The target is a hemerythrin HHE cation binding domain-containing protein from Eubacteriales.

Target sequence: MRNLDLLRRQHDEILAIIGDIEGLIRKNDPAKTAPEMALAVNTLSGKLKMHLLSEDQHLYPALMDSSDPALKSTASDFYAEMGHLAETFAKFVQDYNVPAKILRDTGKFAADSKKVFDAVKNRISRESSRLYPLAEG

Starting nanobody, numbered sequentially rather than by an antibody scheme: DVQLVESGGGVVQPGGSLRLSCVASGYLVSLLRVGWYRQAPGKEREKVAHIDRYGITEYADSAKGRFTISRDESKNTVYLQMNSLRPEDTAAYYCRAFSLPLFALYWGQGTLVTVSS

Here is the predicted structure of the unmutated complex.
Amino acid sequence: MRNLDLLRRQHDEILAIIGDIEGLIRKNDPAKTAPEMALAVNTLSGKLKMHLLSEDQHLYPALMDSSDPALKSTASDFYAEMGHLAETFAKFVQDYNVPAKILRDTGKFAADSKKVFDAVKNRISRESSRLYPLAEG
Amino acid sequence: DVQLVESGGGVVQPGGSLRLSCVASGYLVSLLRVGWYRQAPGKEREKVAHIDRYGITEYADSAKGRFTISRDESKNTVYLQMNSLRPEDTAAYYCRAFSLPLFALYWGQGTLVTVSS
Repeated sequence: MRNLDLLRRQHDEILAIIGDIEGLIRKNDPAKTAPEMALAVNTLSGKLKMHLLSEDQHLYPALMDSSDPALKSTASDFYAEMGHLAETFAKFVQDYNVPAKILRDTGKFAADSKKVFDAVKNRISRESSRLYPLAEG
Repeated sequence: DVQLVESGGGVVQPGGSLRLSCVASGYLVSLLRVGWYRQAPGKEREKVAHIDRYGITEYADSAKGRFTISRDESKNTVYLQMNSLRPEDTAAYYCRAFSLPLFALYWGQGTLVTVSS
């Protein structure tokens, strides 16, 4: 079985949890929703971590060893960006992984969530449209 | 537990050089994404350079051409070679590591660099 089917399924899982958190934010009732939002942040953390590990262990080694310089260059750019995204997301989780941290500044939580989730969505889209076809092709 | 200890800071004249060291323990440095950050008095901490598992390096515009990040796996150490130092490079320099399997960030204690006549 090609590892890319697993990676695409992980994308769907990540996007679903992001949607759940965004829906909770839209309720605009953080005193009531903060426990569920914190749980969802931790669940997202686990799913994103496993996805990035899957790519790091099974996708990138083959691409980075490619004799095709254009493929290797594209993979290197994606890998560097993955590192930045992973660090940004790990900090986001550290900042908001319990209800009290979310409640400290709910406006900031919503703003930080938008930035991080937009970045993750954009990354998933580019993996599907650019990176994965190169690994298949 | 991952720990980072920086060293190599000091006082140097403009145009001089310093090599900072970041010794990692509790984890193989070759499996970390490691970066150098700096914070000048009254300013926000800013990225200087990074090196990842594949040895891919990145530099802030202020560091390009003057600073080199490198890794010595046998000593479990990451270096920042700083050449052509300027007074605006004066700052506390911090080593930061990210472990993907641990999904966690780690900071060193910092080392002071002063560039002055």

All structures and outcomes here are computed predictions, and none has been tested by experiment.

Round 1 makes F98Y in the binder's CDR3, and it ranks far lower than the starting design, which remains the baseline. F98 lies against target A86 and E87, while the variant has no reliable placement on the target. Tyrosine adds only a hydroxyl, so the site may lack the room or the hydrogen-bond partner for one.

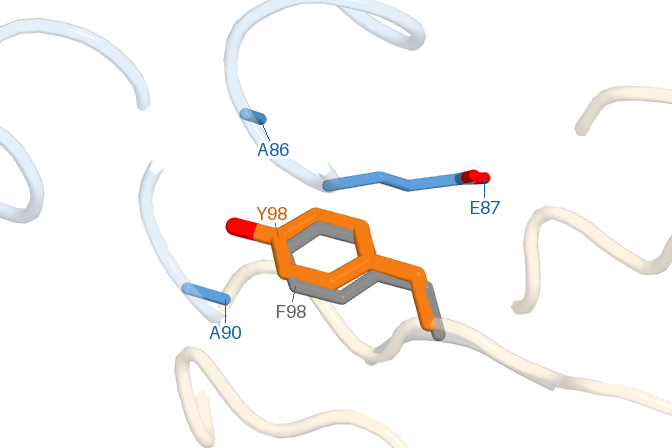
F98Y beside target A86, E87 and A90, with the old side chain in gray, the new one in orange and target residues in blue. The close-ups each come from a single predicted structure, whose polar contacts are dashed; the text follows the consensus of the predictions, so the two can differ.

Round 2 tries R33E in CDR1, which is predicted to be severely damaging. Binder R33 touches target G83, hydrogen-bonds to H84 and forms a salt bridge with E87. The variant's pose is uncertain, but glutamate would plausibly turn the attraction to E87 into repulsion.

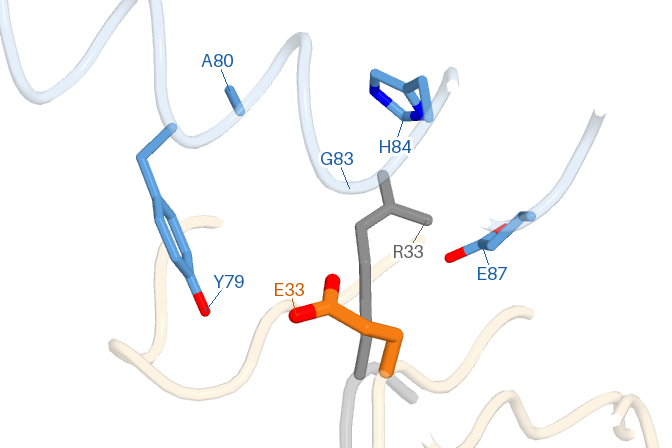
R33E with target G83, H84 and E87.

Round 3 combines I56L+F98V, and the pair ranks far below the baseline. Binder I56, in CDR2, rests on target S76, and F98 on target A86 and E87. No dependable complex emerges after the change. Valine may be too short to replace the ring, though its effect cannot be separated from that of I56L.

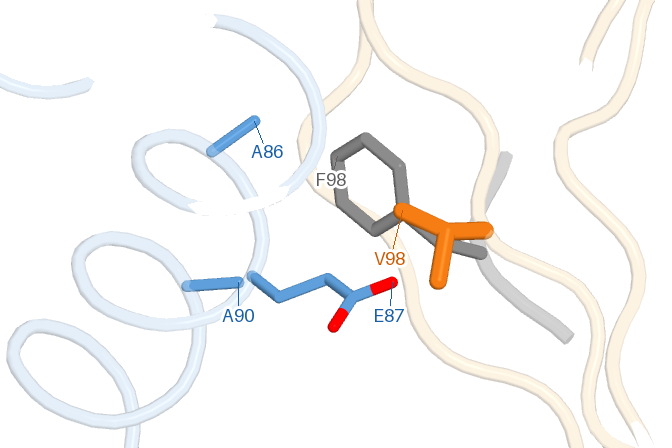
F98V with target A86, E87 and A90.

In round 4, E58I+F98V is predicted to destabilize the complex greatly. Binder E58, in CDR2, hydrogen-bonds to target H84, which an isoleucine side chain cannot do, and the variant's placement is again unresolved. Suspicion falls on F98V because it appears in both pairs, but it is not tested alone.

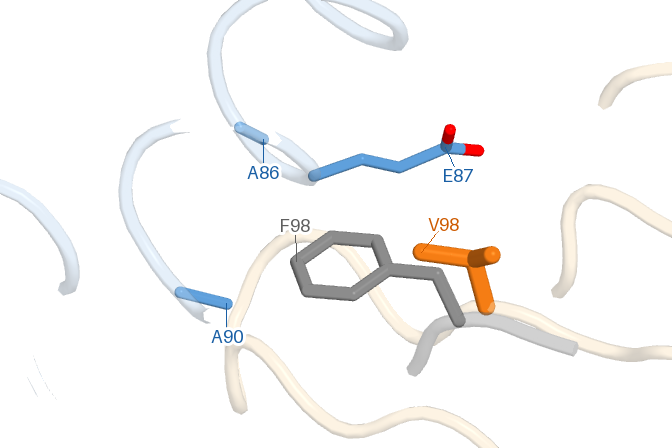
F98V, from E58I+F98V, near target A86, E87 and A90.

Round 5 puts R53Y into CDR2 and ranks much lower. Binder R53 holds target D56 through a salt bridge and a hydrogen bond to its backbone. A neutral tyrosine cannot keep the charge pair, which may be why the variant finds no convincing pose.

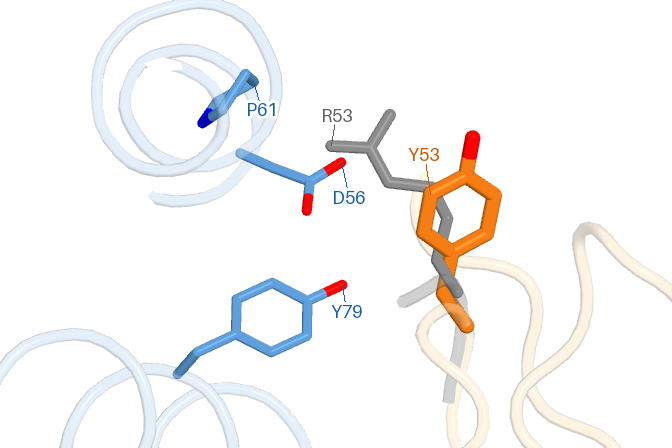
R53Y with target D56, P61 and Y79.

Round 6 introduces Y54R+L105F, which is predicted to be advantageous and becomes the baseline. In CDR2, Y54 lies against target M64 and Y79, and R54 keeps only Y79. In CDR3, F105 retains the leucine's contacts with target E87 and K91 and adds A90. Elsewhere, binder R33, D52 and I56 lose their packing against target H84, Y79 and S76, respectively. The broader ring may cover the helix better, but either substitution could be responsible for the gain.

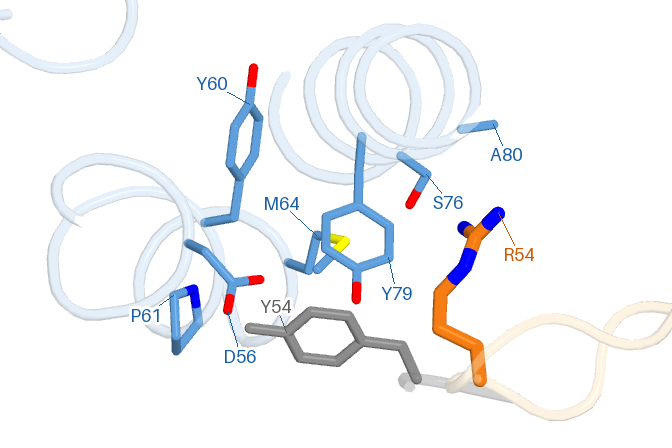
Y54R among target residues including M64, S76 and Y79.

Round 7 tests F103N in CDR3, and the prediction is that it is very harmful. Binder F103 sits against target K49, F89 and A90, where the lysine's carbon chain, a ring and a methyl group offer a nonpolar surface. The variant cannot be placed with confidence, and a small polar amide seems a poor match for that patch.

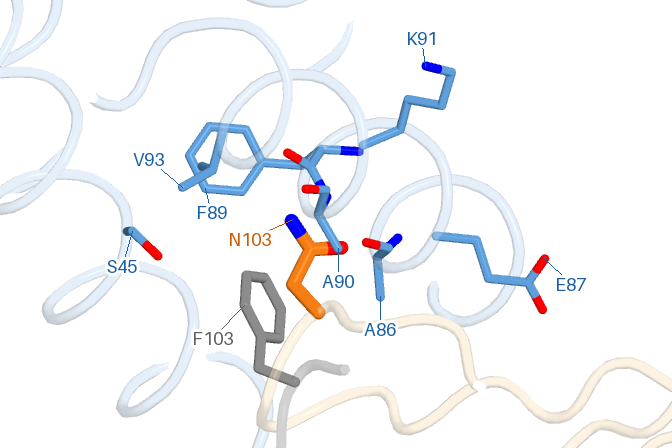
F103N laid onto the earlier design's pose, near target A86, F89 and A90.

With P101E in CDR3, round 8 ranks higher, and the substitution is carried forward. The backbone hydrogen bond from this position to target K49 survives. The proline's contact with target L53 goes, while binder L100 regains its own contact with L53. Removing the proline ring may let the loop settle differently, and a negative charge may suit the nearby lysine, although no salt bridge appears.

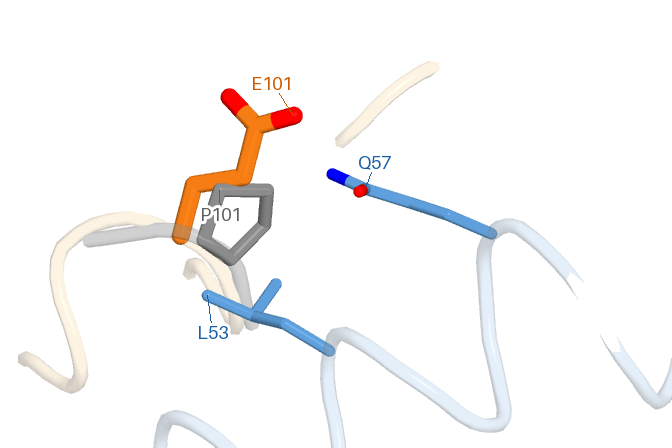
P101E with target L53 and Q57.

Round 9 makes I56Q in CDR2, which is predicted to stabilize the complex and joins the baseline. By now binder I56 has no consistent contact with the target. Q56 reaches target M64 and hydrogen-bonds to S76, suggesting that a longer side chain with a polar tip makes better use of the serine's hydroxyl.

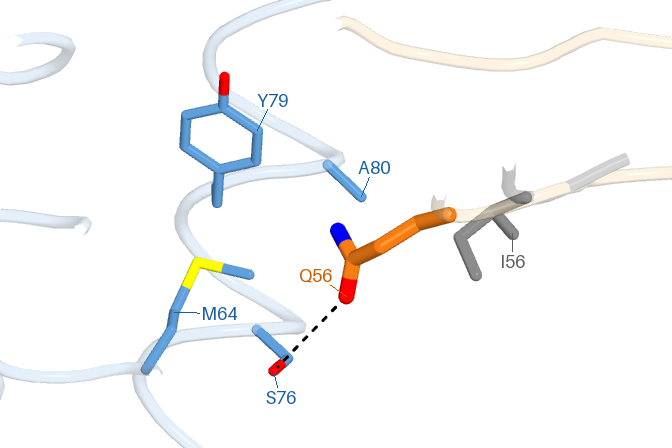
I56Q with target M64, S76, Y79 and A80.

Round 10 tries F103L and ranks far lower. The baseline's ring contacts target K49, F89 and A90, whereas the leucine variant has no trustworthy pose. Taken with F103N, this suggests that being nonpolar is not enough, and that the patch needs the size or flat face of the ring.

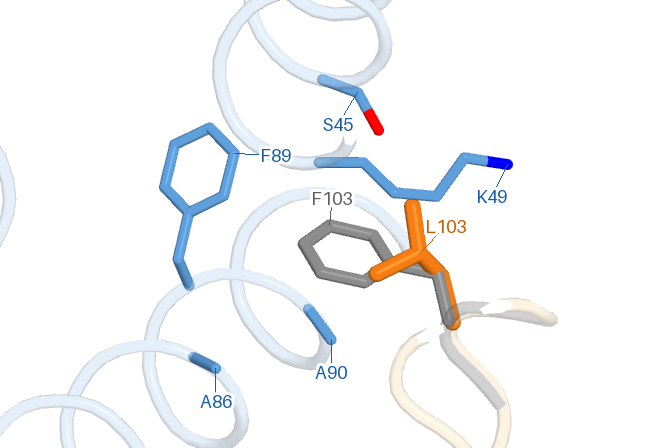
F103L laid onto the earlier design's pose, with target K49, F89 and A90.

In round 11, D52N in CDR2 is predicted to be tolerated, ranking about level with the baseline, and is not adopted. Binder D52 is back against target Y79 in this baseline, while N52 only grazes Y79 and A80. Binder E58 also picks up contact with target H84. The negative charge at position 52 appears dispensable when the side chain keeps its size.

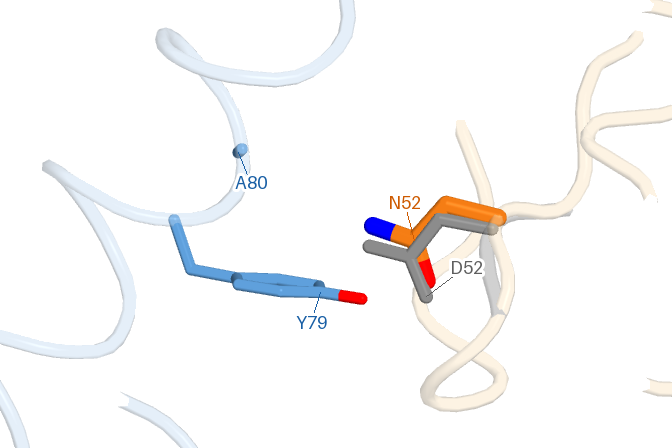
D52N beside target Y79 and A80.

Round 12 tests R53S, predicted to be strongly damaging. The salt bridge to target D56 gives way to a hydrogen bond from serine to target Y79, and binder E58 gains contact with target H84. These apparently do not compensate. Since both a large and a small neutral replacement fare badly, the charge pair is probably what matters.

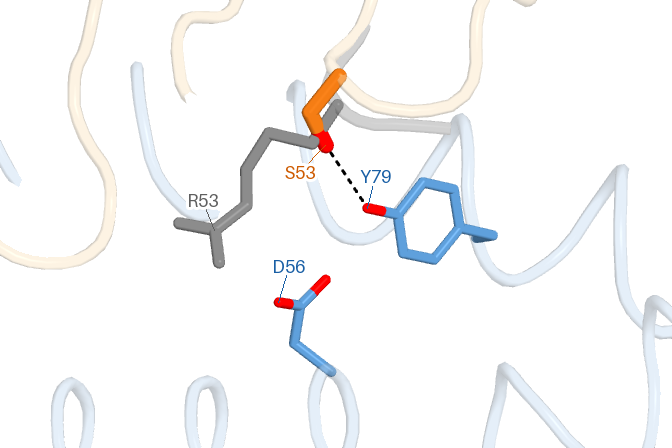
R53S with target D56 and Y79.

Round 13 pairs D52L+F105R, and the design ranks far beneath the baseline. Binder position 52 trades target Y79 for A80, and binder R33 regains contact with target H84. Where F105 covers target E87, A90 and K91, R105 keeps only K91 and brings a positive charge close to it. Repulsion is a plausible cost, but D52L may contribute too.

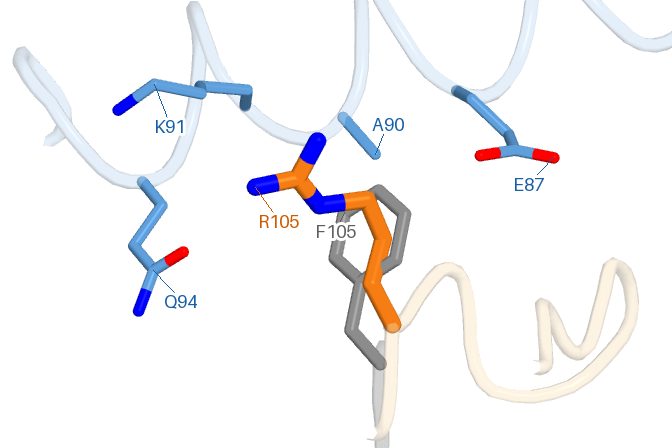
F105R with target E87, A90, K91 and Q94.

Round 14 makes D52E, which is predicted to destabilize the complex severely. The aspartate's packing against target Y79 dwindles to a glancing contact with Y79 and A80. Meanwhile, binder R33 gains a hydrogen bond to the backbone of target G83 and packing against E87. The contacts do not explain the drop, since D52N loosens the same packing harmlessly. The extra length may be hard to accommodate.

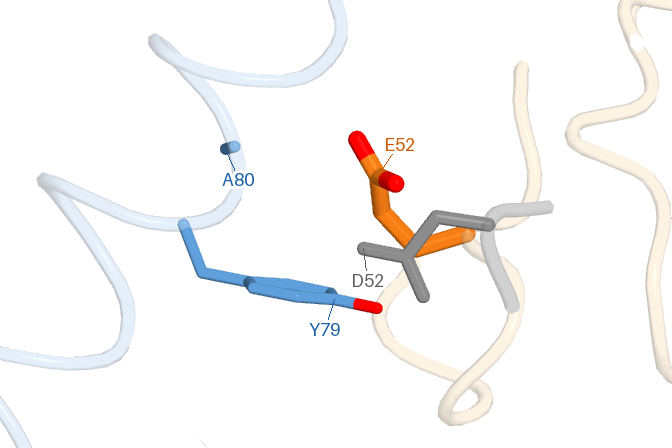
D52E beside target Y79 and A80.

Round 15 tries R33G, and it ranks lower. Binder R33 lies against target G83 and pairs with E87, whereas glycine makes no lasting contact. The penalty is milder than for R33E, consistent with a lost attraction costing less than a reversed charge, though the two baselines differ.

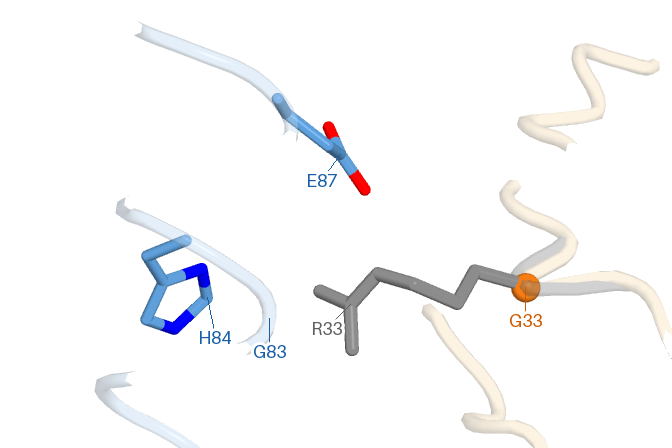
R33G with target G83, H84 and E87.

The best design overall carries Y54R+I56Q+P101E+L105F. It ranks far higher than the start, and its interface is predicted with confidence. In this complex, binder R54 also touches target M64 and forms a salt bridge with D65, and binder E101 rests on target L53. These contacts are not seen when those substitutions first enter.

Its sequence is: DVQLVESGGGVVQPGGSLRLSCVASGYLVSLLRVGWYRQAPGKEREKVAHIDRRGQTEYADSAKGRFTISRDESKNTVYLQMNSLRPEDTAAYYCRAFSLELFAFYWGQGTLVTVSS

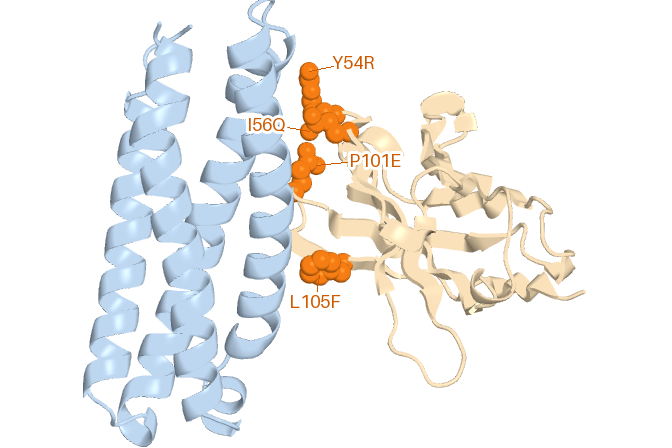
The whole final complex, with the target in pale blue, the binder in pale orange and side chains that differ from the start as orange spheres.

Against this helical surface, the predictions favor positive side chains facing the target's acids: binder R33 and R96 at target E87, R53 at target D56, and R54 at target D65. The evidence is most direct for R33 and R53, since R96 is never varied and R54 arrives in a pair.

In CDR3 they favor phenylalanines, with F98 on target A86, E87 and A90, F103 on target K49, F89 and A90, and, less certainly, F105 on target E87, A90 and K91. Binder L100 covers target L52, L53 and D56, and glutamate is preferred to proline at 101, with the backbone bond to target K49 intact. In CDR2 they favor a glutamine at 56 that reaches target S76, and a short aspartate or asparagine at 52.

The predictions argue against removing the positive charge at binder positions 33 or 53, adding a hydroxyl at 98, giving up the ring at 103, or lengthening 52 to glutamate. Valine at 98 and a positive charge at 105, next to target K91, also look unfavorable, though only from paired substitutions.